Residue swaps in a nanobody designed against a Brachypodium protein

The target was the reverse transcriptase zinc-binding domain-containing protein of Brachypodium distachyon.

Target sequence: MFRRRQYTINSSWDCVLCPDGKEETLDHLFFDCLFSRHCWTSLGIAWDMNLPLFDRLRQVSTSWRGGLFWETFILAAWSLWQTRNAKIFENKAPALGHWKARLKTDLALLAFRSQKEEFKSKLAIILAAL

Starting nanobody, numbered sequentially along the chain: EVQLQASGGGFVQPGGSLRLSCAASGATLSTYRSGWFRQAPGKEREFVSAIIGGFRETHYYADSVKGRFTISRDNSKNTVYLQMNSLRAEDTATYYCAWGYLFSPGGEFDYWGQGTQVTVSS

Predicted complex (target, then binder):
Amino acid sequence: MFRRRQYTINSSWDCVLCPDGKEETLDHLFFDCLFSRHCWTSLGIAWDMNLPLFDRLRQVSTSWRGGLFWETFILAAWSLWQTRNAKIFENKAPALGHWKARLKTDLALLAFRSQKEEFKSKLAIILAAL
Amino acid sequence: EVQLQASGGGFVQPGGSLRLSCAASGATLSTYRSGWFRQAPGKEREFVSAIIGGFRETHYYADSVKGRFTISRDNSKNTVYLQMNSLRAEDTATYYCAWGYLFSPGGEFDYWGQGTQVTVSS
Repeated sequence: MFRRRQYTINSSWDCVLCPDGKEETLDHLFFDCLFSRHCWTSLGIAWDMNLPLFDRLRQVSTSWRGGLFWETFILAAWSLWQTRNAKIFENKAPALGHWKARLKTDLALLAFRSQKEEFKSKLAIILAAL
Repeated sequence: EVQLQASGGGFVQPGGSLRLSCAASGATLSTYRSGWFRQAPGKEREFVSAIIGGFRETHYYADSVKGRFTISRDNSKNTVYLQMNSLRAEDTATYYCAWGYLFSPGGEFDYWGQGTQVTVSS
């Protein structure tokens, strides 16, 4: 009887978003991986990896313009997670265009759920820059 | 502790359908990811399908089952389903449901149910 077991599909614990052979950790996957850094750069974000997590996020949030940093950050990170899952489960190669498309879809869904015009106009600016 | 109960296997002819169920206790569906794997005699366990919650629910399928199998969940019953249509002899295997933490680094699935046998034969 199976009650509890850790299992990896591709027989490796390495990050699937980059070819560097580095172990997948949350810090690597979301912030330091070469692919992930390309995605953040497309939003104008460069992480200071010398800072602890919350200080790193705070540093960028204080320089972020136009509002909605946290919403954008969470959905961009969520899109990285989906990119990782698509590679693992369906062998889809990571691509910046696919990451952007998922992010745009989720931001648009967030705007639809909000119904607030100011929120929607701020999101439209973010969506146009993608 | 998460406990998983898989059911719904059986004997079916080619072209037939079955629906597998995986009920969980000790876990909330929306905070986990769930999947189905299968293992035929003499073969390695292989990925079949996964459903992942979060901001927007996503579904994944192995190429060999895409278009024929559908994964779904019912949060009110804390249960994941695998609808298997157009079954083939090659689908004969023991099917295992699995659950994992949504953001579990280094691991794909942490909890596994007992298998349910699916036999497709003419």

All structures and binding effects described here were predicted, not measured.

(1) Phe55Asn, in CDR2 of the binder, was predicted to bind far worse than the starting sequence. Phe55 had rested against target Leu75, Asp106, Leu109 and Leu110, a largely hydrophobic helical surface that a small polar amide would probably cover poorly. The candidate could not be placed reliably on the target and was dropped.

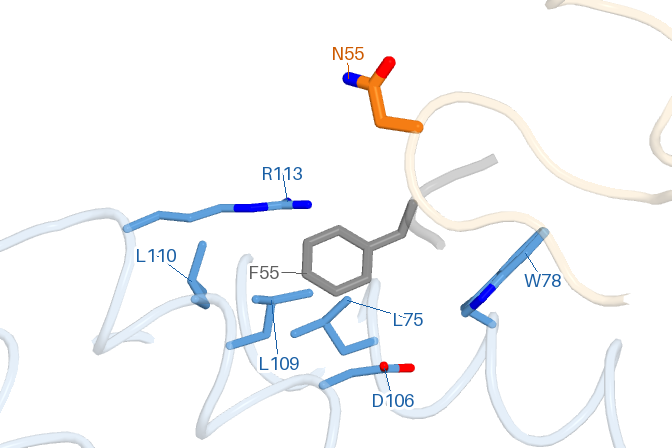
Phe55Asn overlaid on the earlier pose, with the old side chain gray, the new one orange and target residues, including Leu75, Leu109 and Leu110, blue. Only one of the repeated predictions is pictured each time, with dashes for its possible hydrogen bonds; only those that persist from model to model count as bonds in the text.

(2) Arg33Asn, in CDR1, left predicted binding about the same. It removed a positive charge near target Arg84, but Asn33 found no lasting partner. Gains and losses elsewhere may have cancelled: binder Gly107, for example, gained a backbone hydrogen bond to target Arg84, while binder Tyr61 lost its bond to target Glu90. The swap was not kept.

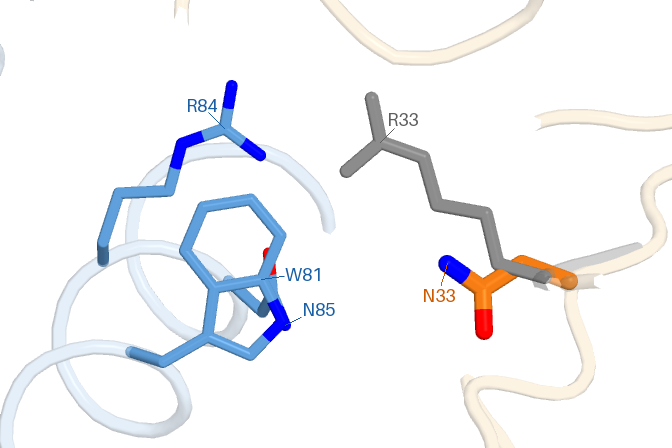
Arg33Asn beside target Trp81, Arg84 and Asn85.

(3) Gly107Pro, in CDR3, was favored by the calculation. Glycine had only grazed target Tyr7 and Arg84, whereas proline packed against target Thr8 and Trp13. Binder Gly106 also gained a backbone hydrogen bond to target Arg84, although framework Phe37 left target Tyr7. The ring plausibly added nonpolar surface while stiffening the loop. This candidate became the parent sequence.

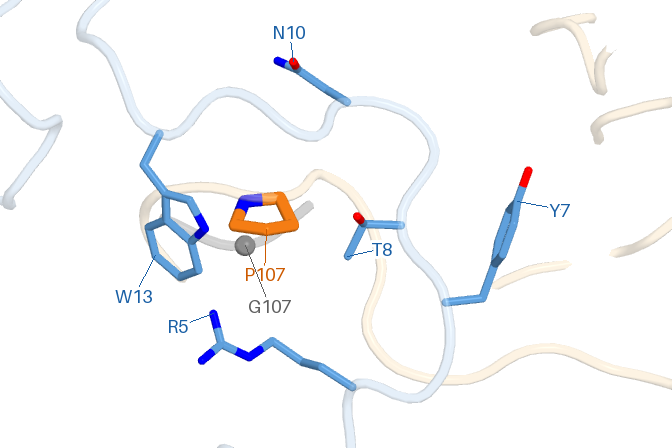
Gly107Pro with target Tyr7, Thr8 and Trp13.

(4) The CDR2 swap Arg56Ala was predicted to be harmful. Arg56 had formed a salt bridge with target Asp106, while alanine merely brushed target Trp78. Binder Phe55 also lost contact with target Leu110, suggesting that the charge pair helped seat the neighboring ring. Arg56 was retained.

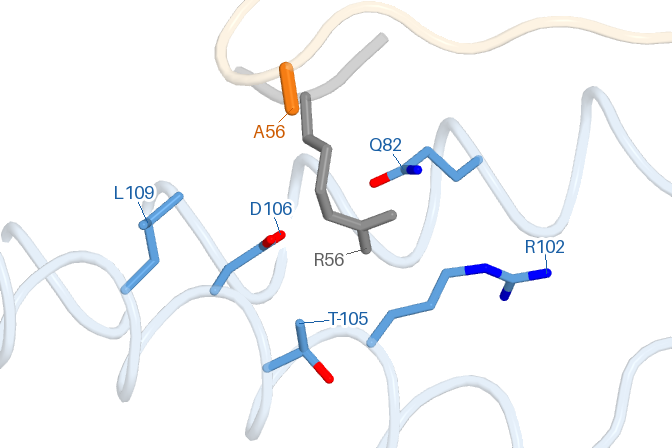
Arg56Ala near target Arg102, Asp106 and Leu109.

(5) Tyr101Phe, in CDR3, was predicted to be harmless but no improvement. Neither ring touched the target consistently, so the hydroxyl appeared to matter little. The parent sequence was unchanged.

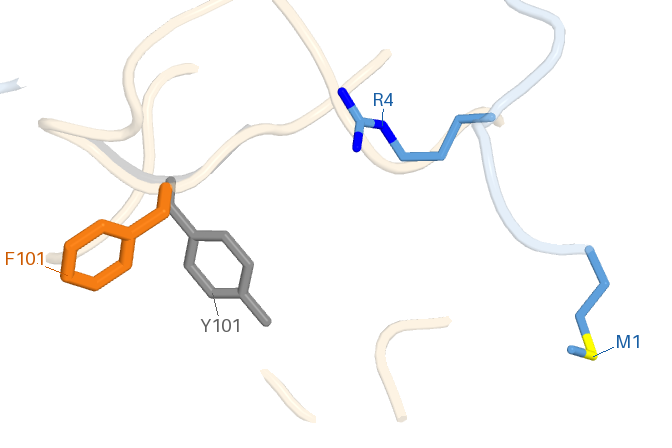
Tyr101Phe with target Met1 and Arg4.

(6) With Tyr111Phe, at the end of CDR3, predicted binding was essentially unaltered. Tyrosine had lain against target Arg4, and phenylalanine did not, while binder Pro107 gained contact with target Ser12. The lost packing seemed either minor or compensated, and the swap was not adopted.

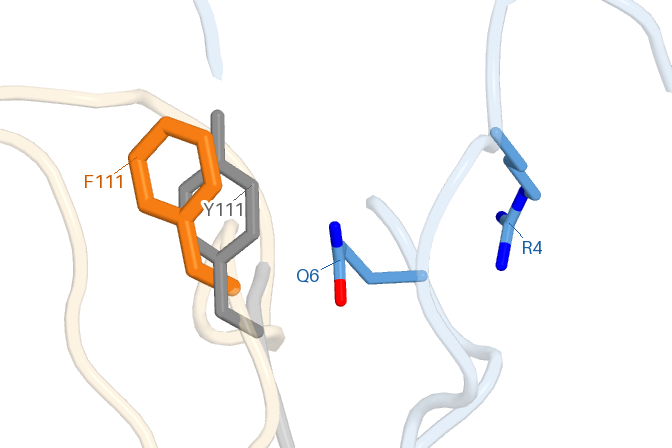
Tyr111Phe near target Arg4 and Gln6.

(7) Gly106Pro + Pro107Gly, which moved the CDR3 proline back one position, was predicted to bind worse. The Gly106 backbone had hydrogen-bonded to target Glu24 and Arg84. Pro106, which has no amide hydrogen, only packed against these residues and Ile88. Gly107 made glancing contacts in place of proline's packing on target Thr8 and Trp13. Either loss could have been responsible, and the pair was discarded.

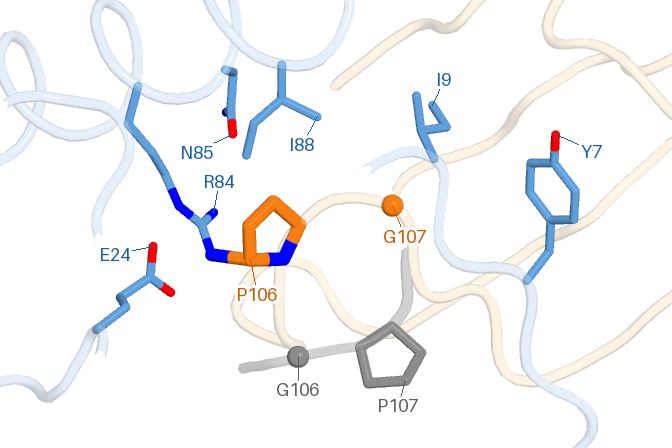
Gly106Pro + Pro107Gly, with the old binder overlaid on the new pose, near target Glu24, Arg84 and Ile88.

(8) Gly54Ser + Gly106Thr was strongly disfavored by the calculation. In the parent sequence, Gly54 of CDR2 lightly touched target Trp78, and Gly106 of CDR3 bonded through its backbone to target Glu24 and Arg84. Glycine permits tight turns and close approaches that either new side chain might have hindered. No dependable complex emerged, the two effects could not be separated, and neither swap was kept.

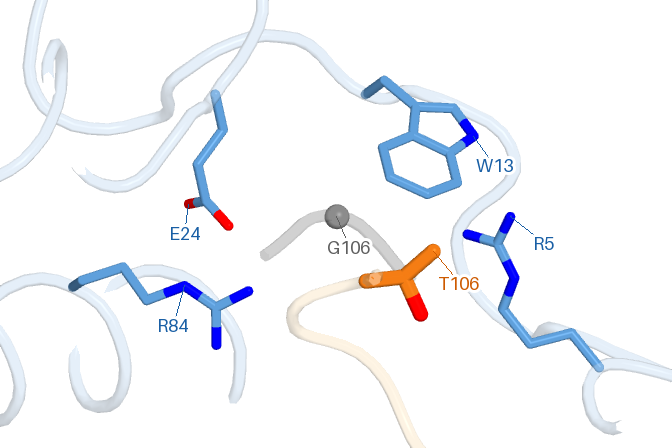
Gly106Thr overlaid on the earlier pose, with target Trp13, Glu24 and Arg84.

(9) Gly54Lys alone was predicted to bind far worse, and its placement on the target was uncertain. Glycine's faint contact with target Trp78 hardly explained so large an effect. CDR2 may have needed the small size or backbone freedom of glycine, a reading also compatible with the serine-containing candidate. Gly54 stayed.

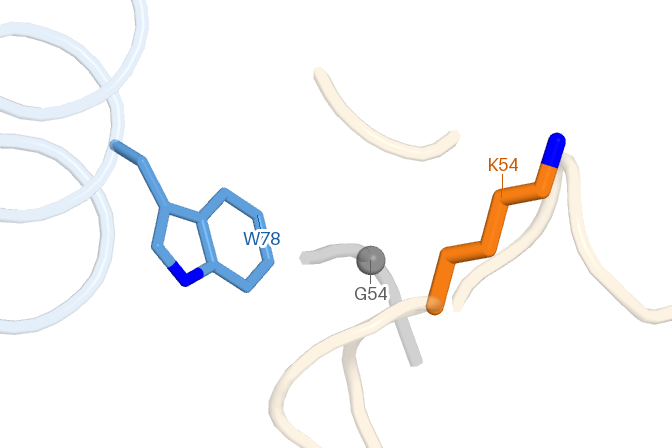
Gly54Lys beside target Trp78.

(10) The calculation disfavored Gly106Leu, in CDR3. Leucine reached target Trp13 and preserved the backbone hydrogen bond to target Arg84, but the bond to Glu24 disappeared. The binder also shifted, with its Phe37 moving from target Ile9 to Tyr7. Added hydrophobic contact apparently did not repay the disturbed backbone fit, and glycine was retained.

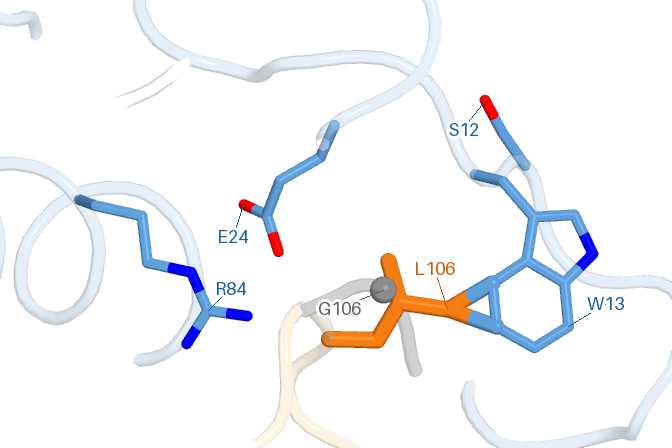
Gly106Leu among target Ser12, Trp13, Glu24 and Arg84.

(11) Arg33Ser + Ser104Arg was predicted to bind better. Ser33, in CDR1, made no persistent contact but removed the positive charge near target Arg84. In CDR3, Ser104 had skimmed target Glu24, Trp81 and Arg84, whereas Arg104 lay near target Arg4, another like charge. Elsewhere, binder Phe37 regained target Tyr7, and binder Pro107 met target Gln6. These contacts did not clearly explain the gain, particularly as removing Arg33 had earlier been neutral. Both swaps entered the parent sequence, with neither credited alone.

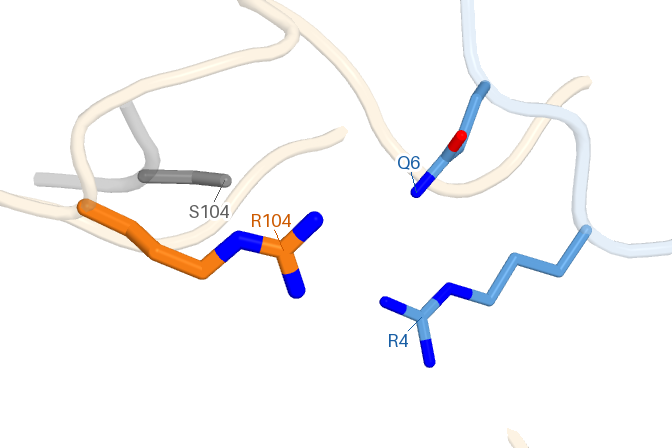
Ser104Arg with target Arg4 and Gln6.

(12) Phe103Arg + Phe109Tyr, both in CDR3, was predicted to be very harmful. Phe103 had nestled against target Trp78 and Trp81, and Phe109 against target Phe89. Burying a charge or a hydroxyl among these aromatic rings could have been costly, but the candidate gave no trustworthy binding arrangement, and neither swap was tested alone. Both were dropped.

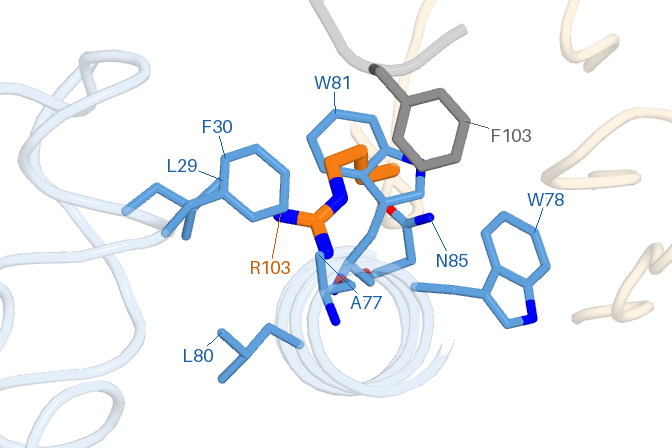
Phe103Arg overlaid on the earlier pose, near target Phe30, Trp78 and Trp81.

(13) The candidate carrying Asp110Gln, in CDR3, was predicted to bind far worse. Asp110 had packed against target Arg4, formed a salt bridge with it and paired its backbone with that of target Arg5. Neutral glutamine held none of these contacts. The binder moved, and its Phe37, Phe47 and Phe55 lost target Tyr7, Ile9 and Leu109, respectively. Aspartate seemed to anchor this parent sequence and was kept.

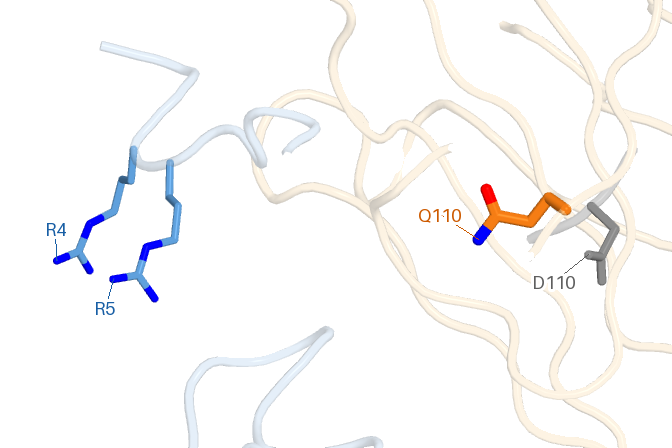
Asp110Gln beside target Arg4 and Arg5.

(14) Glu108Pro, in CDR3, was predicted to be helpful. Glu108 had hydrogen-bonded to the backbone of target Tyr7 and Ile9 and leaned on target Ile88 and Phe89. Of these, proline kept only Phe89, and binder Pro107 also lost target Gln6. The contacts thus did not account for the improvement, although consecutive prolines may have held the loop in a suitable shape. The swap was carried forward.

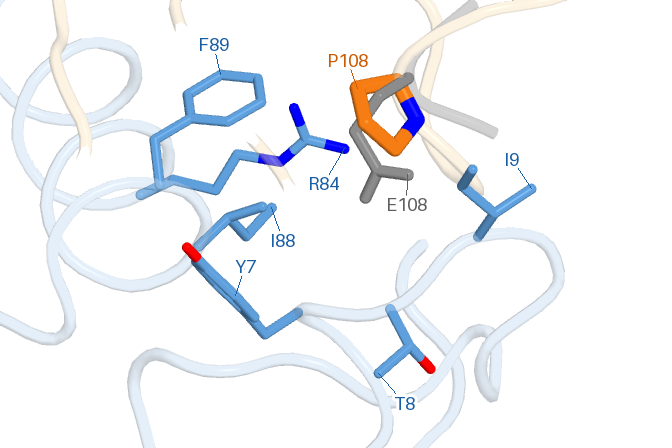
Glu108Pro with target Tyr7, Ile9, Ile88 and Phe89.

(15) Asp110Gln, repeated on the new parent sequence, was predicted to be harmless, with no appreciable gain. With binder Pro108 present, Asp110 had already disengaged from the target, and glutamine likewise had no stable partner. The contrast with candidate 13 probably arose because no salt bridge remained to be lost. The parent sequence stayed as it was.

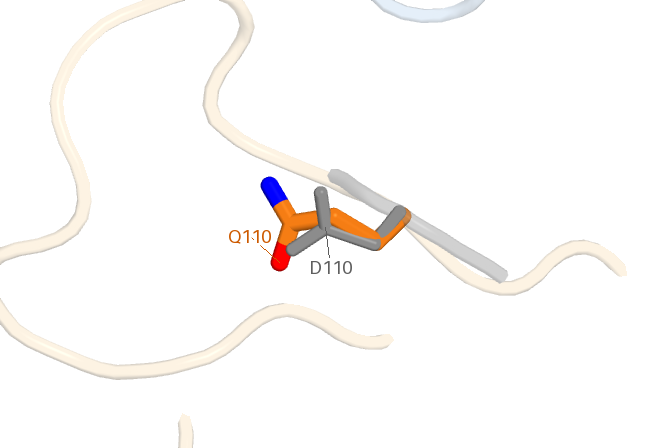
Asp110Gln, with no target residue near enough to be drawn.

(16) Ser34Met + Ile52Asp + Asp110Gln was favored by the calculation. In CDR2, Ile52 had touched target Phe89, whereas Asp52 lay against target Trp78 and hydrogen-bonded to Asn85, whose amide suits a carboxylate partner. Binder positions 34 (CDR1) and 110 (CDR3) had no sustained target contact before or after. As the pose shifted, binder Thr58 gained a hydrogen bond to target Gln82, and binder Leu102 and Phe103 reached target Trp78 and Phe30, respectively. Framework Lys66 lost its salt bridge with target Glu90. Better seating on the helices may have explained the gain, which could not be assigned to one swap. All three were kept.

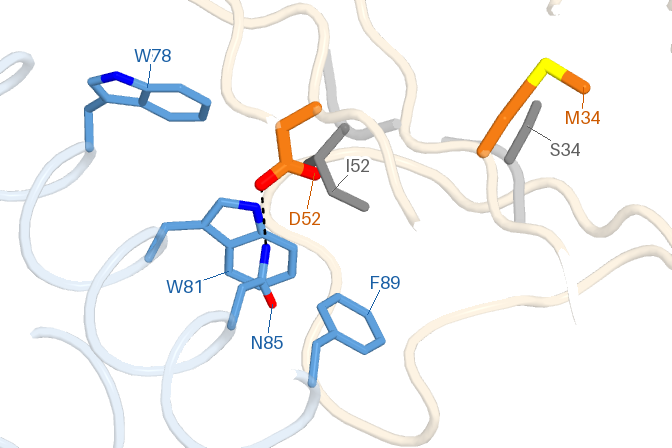
Ile52Asp and Ser34Met with target Trp78, Trp81, Asn85 and Phe89.

Candidate 16 was the best design overall. It carried Arg33Ser + Ser34Met + Ile52Asp + Ser104Arg + Gly107Pro + Glu108Pro + Asp110Gln, had a confidently modelled interface and was predicted to bind far better than the starting nanobody.

Final sequence: EVQLQASGGGFVQPGGSLRLSCAASGATLSTYSMGWFRQAPGKEREFVSAIDGGFRETHYYADSVKGRFTISRDNSKNTVYLQMNSLRAEDTATYYCAWGYLFRPGPPFQYWGQGTQVTVSS

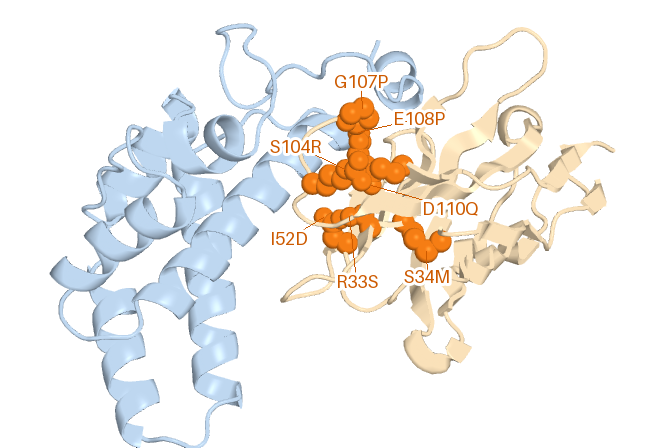
The whole final complex, with the target pale blue, the binder pale orange and side chains differing from the start as orange spheres.

Overall, the predictions favored large nonpolar binder side chains on the target's helices: Phe55 against target Leu75, Leu109 and Leu110, Leu102 and Phe103 against target Trp78 and Trp81, and Phe109 against target Phe89. Framework Phe47 and Tyr60 also covered Phe89 but, like Leu102, were never varied. The favored polar contacts included a positive side chain at binder position 56 facing target Asp106 and, within a combined swap, binder Asp52 facing target Asn85. In CDR3, the calculation preferred Gly106, whose backbone bonded to target Glu24 and Arg84, followed by Pro107 and Pro108 near target Trp13 and Phe89.

The predictions argued against making Phe55 small and polar, making Phe103 and Phe109 more polar together, truncating Arg56, or adding bulk at Gly54 or Gly106. Binder positions 101 and 111 tolerated loss of a hydroxyl, and an acidic residue at binder position 110 appeared necessary only while it engaged target Arg4.